# Side-chain requirements of a minibinder against ribosomal protein uL24

The binder covered a largely β-strand surface of large ribosomal subunit protein uL24, where exposed aliphatic side chains lay among arginines, glutamates and flanking loops. The 90-residue minibinder met this surface with helix 1, the following loop and helix 3. All structures and binding effects described here were inferred by computation, not observed experimentally.

Target sequence: MANVTTDIKRNDTVAVTSGKDKGKQGRVLRVIPDKGRILVEHVGMVKNHVKPNPQKNIKGGIAEQESAIAISNVALVCAKCGPTRVAHKGEGKQKSRVCAKCGSDLTGK

Starting binder: SERFIEAAADAVFLRMHDISFNPELSLEERKRRLRRTFRAARRMIRAAGSPALRREMIESHAVYADHMRKRNPEIAEVIEEAVREIEADQ

The two are predicted to dock like this:
């Protein structure tokens, strides 16, 4: 679902809950709501082999970068509970993020 | 609207990410393209007149620069310079 309200924000710590990176945790670099995708530090790594090219001053080697993964494949990490679902308290502008397991307030991260 | 702001910031971020790690580009070419991208972003911020877009771009670039510090400090410096330029461009 594109443009679904997401509770995950840049700089949050998330854990990967499914897929090849299951069990990894990382910092959110960017949330892309229109695509339901997320870039997470050191997660979704893709490799490109670059051949040496002295004419272009390229030494060669392997280049790696994060690729976006589905936001449904991550969970916010609660300090008390570890990976958890996000629930909400309040209404409108007063709405805050809380841990669905323990109710701890996640707002302000 | 917030959706336009998010889409514009997404586009800049993804281009920054792609350039920073493009294995076909030399370091100097990456820097040149990043600076071009950031100049266009500053023009967009000025044209939009949106404090929210400006703040989003500053915060997004700062997080990415921090990520880049250990991977490529010279790229991190270009991004940090862009942050300072957006901050000064009031």
């Amino acid at each position: 679902m594109a443009n679904v309200t997401t509770d995950i924000k840049r700089n949050d710590t998330v854990a990967v809950t499914s897929g090849k990176d299951k069990g990894k945790q990382g910092r959110v670099l960017r949330v892309i709501p229109d695509k339901g995708r997320i870039l997470v530090e050191h997660v979704g790594m893709v490799k490109n082999h670059v051949k040496p090219n002295p004419q272009k001053n390229i030494k060669g080697g392997i280049a790696e970068q994060e690729s976006a993964i589905a936001i449904s494949n991550v969970a916010l990490v609660c300090a008390k509970c570890g990976p958890t679902r996000v629930a909400h308290k309040g209404e409108g502008k007063q709405k805050s993020r809380v841990c669905a397991k323990c109710g701890s307030d996640l707002t302000g991260k | 609207s917030e959706r336009f702001i998010e889409a514009a910031a997404d586009a800049v971020f993804l281009r920054m990410h792609d350039i920073s790690f493009n294995p076909e580009l030399s370091l100097e070419e990456r820097k040149r393209r990043l600076r071009r991208t950031f100049r266009a972003a500053r023009r967009m911020i000025r044209a939009a007149g949106s404090p929210a877009l400006r703040r989003e771009m500053i915060e997004s670039h700062a997080v990415y620069a921090d990520h880049m510090r250990k991977r490529n400090p010279e790229i991190a410096e270009v991004i940090e310079e862009a942050v300072r330029e957006i901050e000064a461009d009031q």

Each step made replacements in the template, the best design up to that point.

## Helix 1 and the following loop

The first step combined F13L and H17R, and predicted binding was greatly reduced. Binder Phe13 had rested on target Leu29, Arg30 and Leu39, while His17 had touched Leu39 and hydrogen-bonded to the Glu66 backbone. The variant could not be placed reliably, perhaps because this patch needed the flat rings.

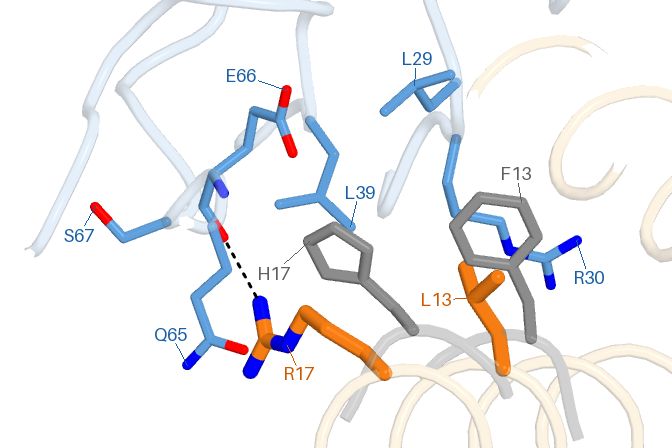
F13L and H17R near target Leu29, Arg30, Leu39 and Glu66, with old side chains gray, new ones orange and target residues blue. These views use one predicted model apiece and draw its polar contacts as dashes; the description keeps to bonds found in a majority of the models.

F21Y with P23A was predicted to stabilize the complex and became the template. Binder Tyr21 lay against target Gln65, as phenylalanine had, and Ala23 kept target Val50 but lost Ala63. Binder Asp18 gained a hydrogen bond to Gln65 and Val63 reached target Arg10, although binder His67 and Arg71 lost hydrogen bonds. Neither replacement could be credited alone.

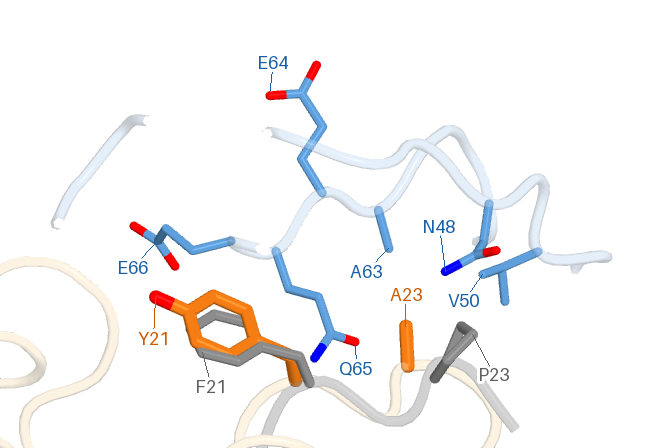
F21Y and P23A beside target Val50, Ala63 and Gln65.

## Contacts along both helices

E56Y and H67Y together strongly reduced predicted binding. Binder Glu56 had formed salt bridges with target Arg10 and Arg30, and His67 had lain against Leu29 while hydrogen-bonding to Glu41. No dependable binding mode emerged; lost charge pairing or added bulk could have been responsible.

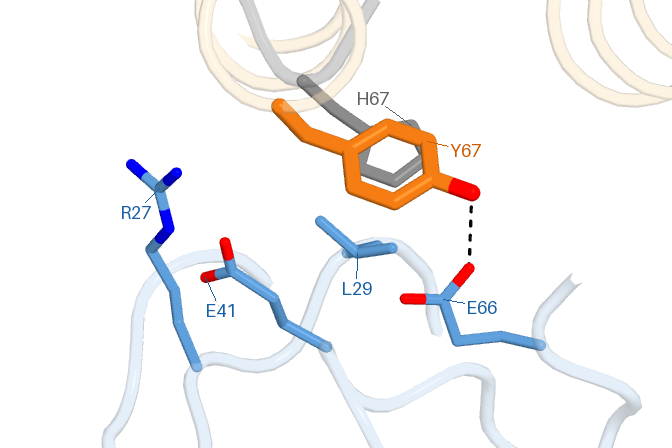
H67Y among target Arg27, Leu29, Glu41 and Glu66.

Pairing Y21L with V63Q was predicted to destabilize the complex severely. Binder Leu21 still touched target Gln65, and Gln63 replaced packing against target Arg10 and Asn11 with hydrogen bonds. However, the binder shifted, its Asp18 losing Gln65 and its Ala23 losing Val50. The new bonds apparently did not compensate.

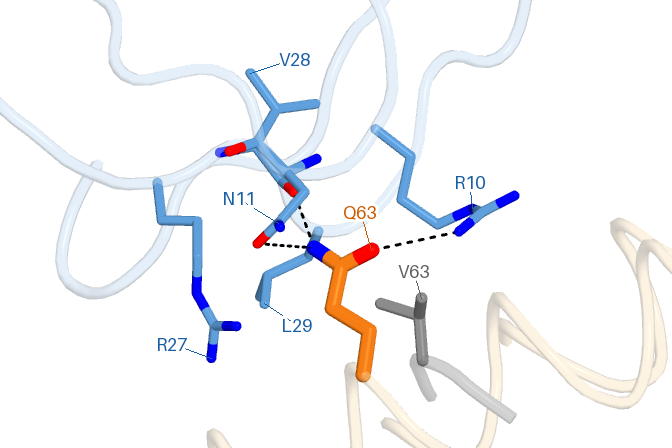
V63Q beside target Arg10, Asn11 and Leu29.

D18N left predicted binding essentially unchanged and was not retained. Binder Asn18 hydrogen-bonded to target Gln65 as aspartate had, suggesting that this neutral partner did not require a charge.

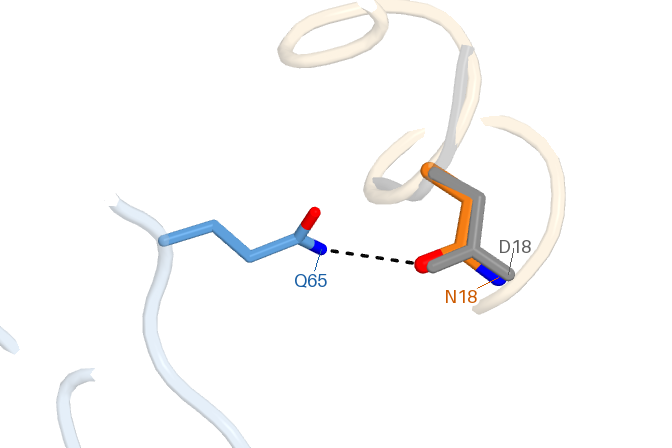
D18N opposite target Gln65.

With E56R alone, predicted binding fell sharply. The model offered no reliable placement for the binder. A positive side chain had replaced the carboxylate bridging target Arg10 and Arg30, presumably turning attraction into repulsion.

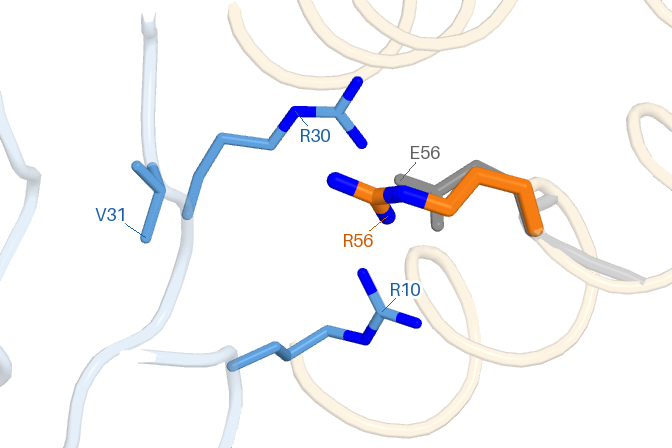
E56R, overlaid on the earlier design's pose, near target Arg10 and Arg30.

L14A with Y21F also greatly reduced predicted binding. Binder Phe21 stayed against target Gln65, but Ala14 no longer made leucine's contact with Ile32. Lost hydrophobic packing was a plausible cause, although removal of the tyrosine hydroxyl may have contributed.

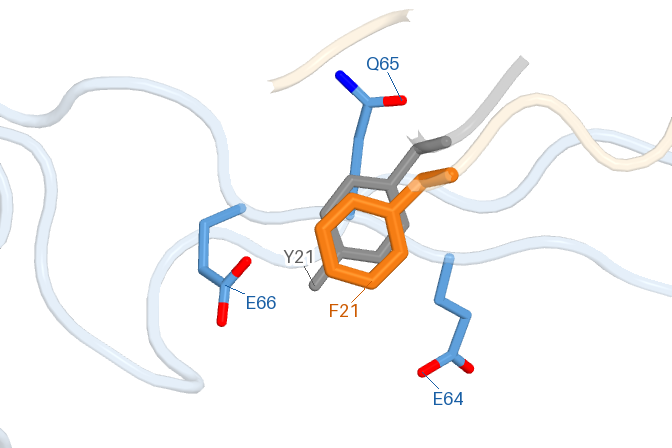
Y21F alongside target Glu64, Gln65 and Glu66.

The step combining L14Y and H67F was predicted to destabilize the complex. Binder Tyr14 kept target Ile32, and His17 gained contacts with Gln65. Binder Phe67 packed against target Leu29, Glu41 and Glu66 but could not reproduce histidine's hydrogen bond to Glu41, possibly leaving that carboxylate poorly satisfied.

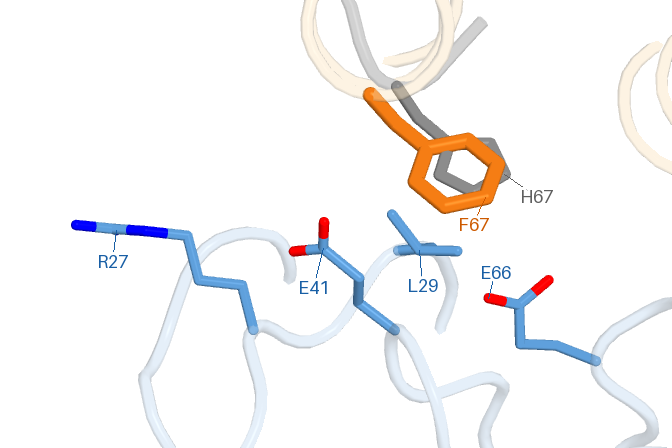
H67F near target Leu29, Glu41 and Glu66.

## The interface rim

E6N improved predicted binding and entered the template. Binder Glu6 had only grazed target Asn3, and Asn6 lay just as loosely beside Arg30 and Pro33, while binder Ser60 lost its packing against Arg10. These contacts did not explain the gain.

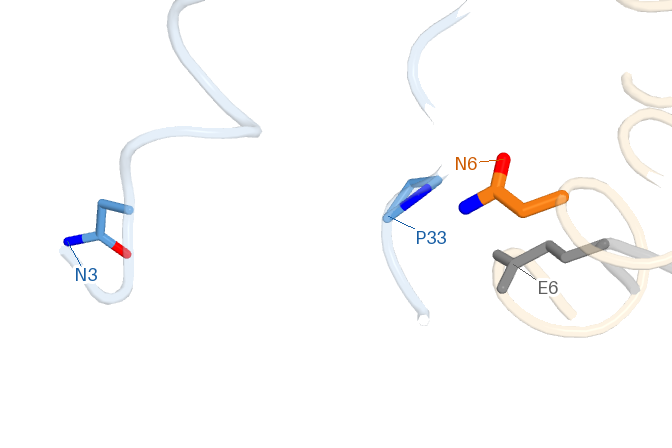
E6N near target Asn3 and Pro33.

Predicted binding was reduced by D66L. Binder Asp66 had formed a salt bridge with target Arg27, which leucine scarcely reached, and binder Val63 lost contact with Leu29. The charge pair therefore seemed useful.

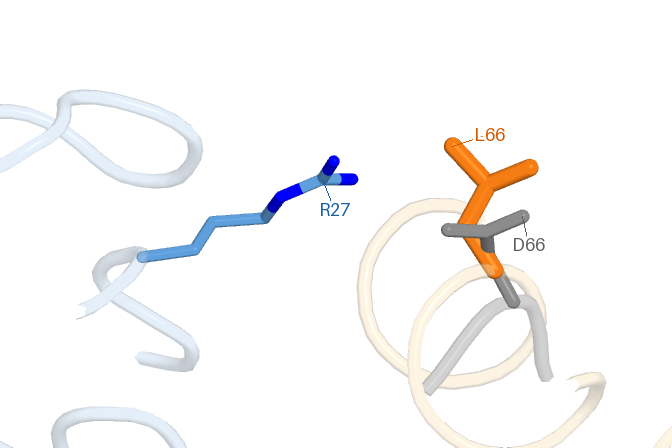
D66L opposite target Arg27.

D10Y with D66E was predicted to be strongly destabilizing. Binder Glu66 preserved the salt bridge to target Arg27. Binder Tyr10 exchanged aspartate's salt bridge with Arg30 for packing on Arg30 and Ile32, while Leu14 lost Ile32. The large ring may have displaced its neighbor, though its effect was not isolated.

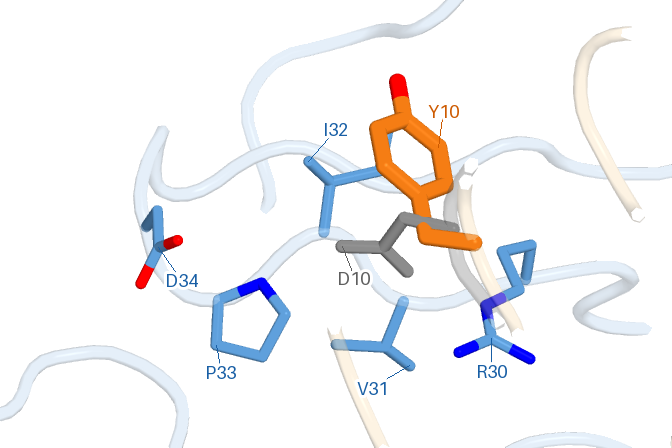
D10Y beside target Arg30, Ile32 and Asp34.

## The faces around target Leu29 and Arg30

On its own, H67N caused a large reduction in predicted binding. The binder no longer had a well-defined position. Asparagine could still donate hydrogen bonds, but probably lacked the reach and ring surface with which His67 had engaged both target Glu41 and Leu29.

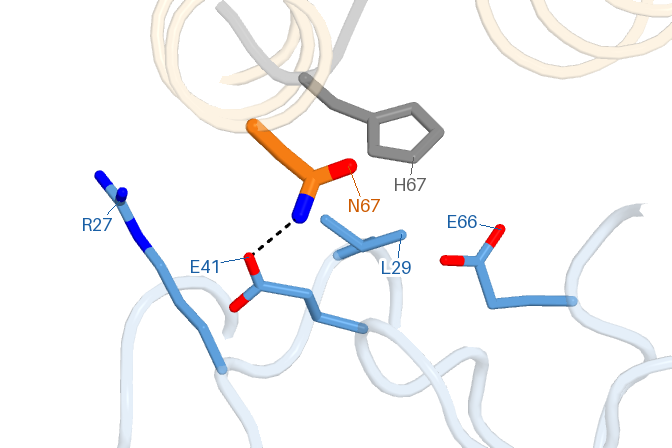
H67N near target Leu29 and Glu41.

For D18L with S60Q, predicted binding was again much reduced. Binder Leu18 could not keep the hydrogen bond to target Gln65, whereas Gln60 retained serine's bond to Arg30. Binder Leu14 and Val63 lost target Ile32 and Leu29, respectively, suggesting that the disturbance had spread along both helices.

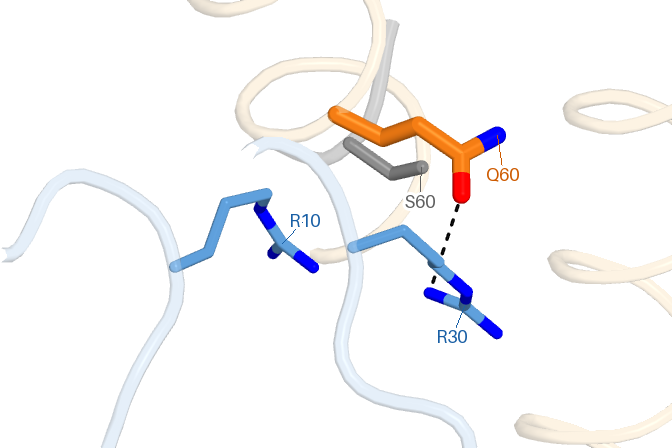
S60Q facing target Arg10 and Arg30.

D10K and E24Q together reduced predicted binding. Binder Asp10 had paired with target Arg30 but sat near the like-charged Asp34. Lys10 instead paired with Asp34 and touched Ile32, which binder Leu14 lost, as it had with Tyr10. Binder Gln24, like glutamate, only brushed the target around Val50 and Ile58.

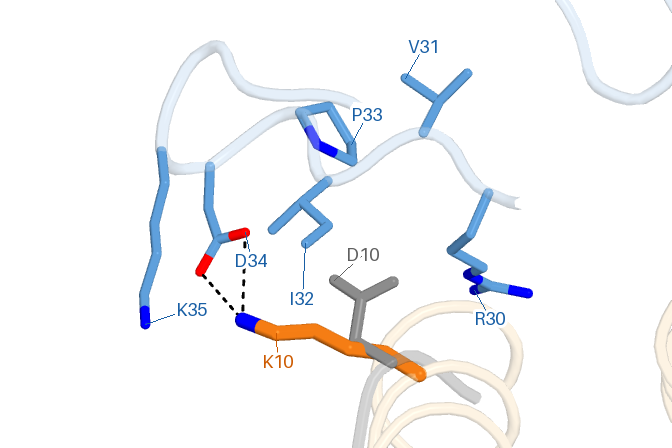
D10K among target Arg30, Ile32 and Asp34.

D10S with V63T was predicted to stabilize the complex, and both joined the template. Binder Ser10 hydrogen-bonded to target Arg30 without placing a negative charge near Asp34, and the backbone of binder Asn6 also bonded to Arg30. Binder Thr63 kept valine's packing against Arg10 and Leu29 while adding a hydrogen bond to Asn11. Either small hydroxyl-bearing residue, or both, may have helped.

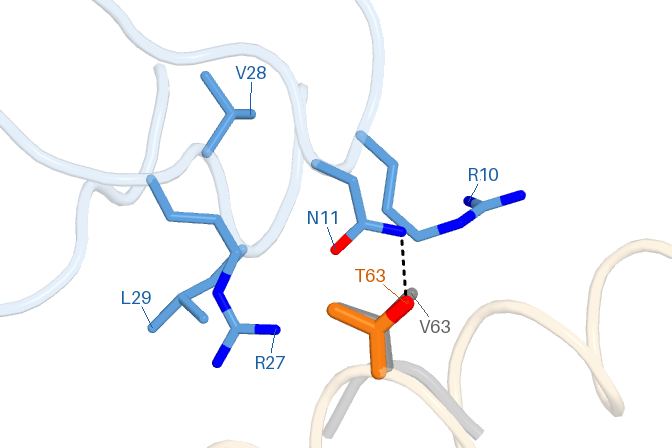
V63T beside target Arg10, Asn11 and Leu29.

S60D made no appreciable difference to predicted binding, so the template stood. Binder Asp60 replaced serine's hydrogen bond to target Arg30 with salt bridges to Arg10 and Arg30. Another acid may have added little because binder Glu56 and Glu59 already served these arginines.

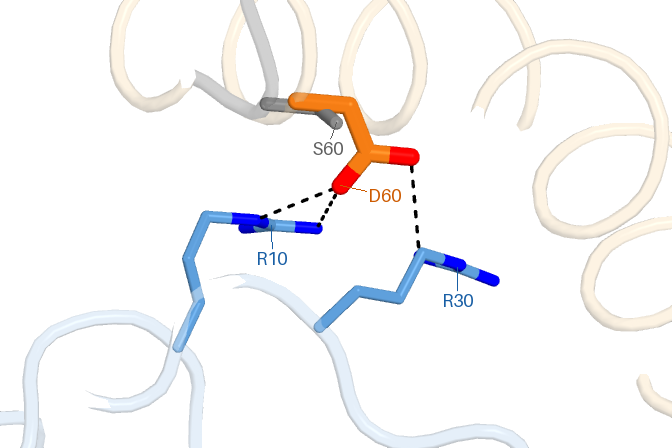
S60D facing target Arg10 and Arg30.

## What the target surface favored

The best design carried E6N, D10S, F21Y, P23A and V63T. Its predicted binding was greatly improved over the start, and its interface was modelled with confidence.

Final binder: SERFINAAASAVFLRMHDISYNAELSLEERKRRLRRTFRAARRMIRAAGSPALRREMIESHATYADHMRKRNPEIAEVIEEAVREIEADQ

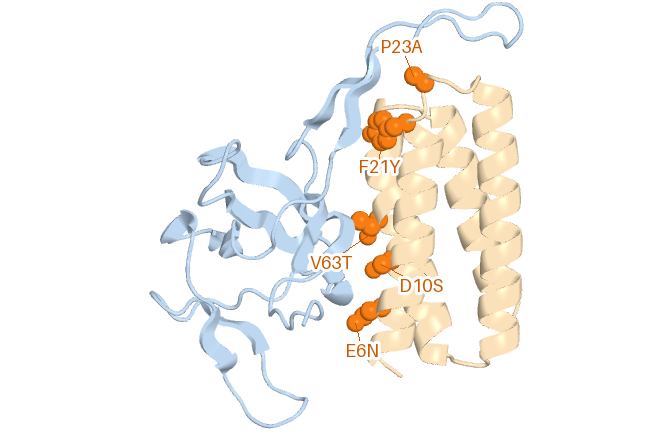
The final complex, with the target pale blue, the binder pale orange and side chains differing from the start as orange spheres.

The predictions favored acidic binder residues opposite the target's arginines: Glu56 for Arg10 and Arg30, and Asp66 for Arg27. Glu59 also paired with Arg10 but was never varied. His67 appeared well suited to combining packing on target Leu29 with a hydrogen bond to Glu41.

On helix 1, the preferred designs kept Phe13 and His17 over target Leu39, Leu14 on Ile32 and Tyr21 on Gln65, followed by Ala23 against Val50, although these positions were varied only in pairs. Short polar side chains suited binder positions 6, 10, 18, 60 and 63, with either aspartate or asparagine acceptable at 18, and serine or aspartate at 60.

The predictions argued against a positive charge at binder position 56, a hydrophobic substitute for Asp66 and replacement of His67. Less directly, they disfavored long or bulky residues at positions 10, 60 and 63, and changes that separated binder Leu14 from target Ile32.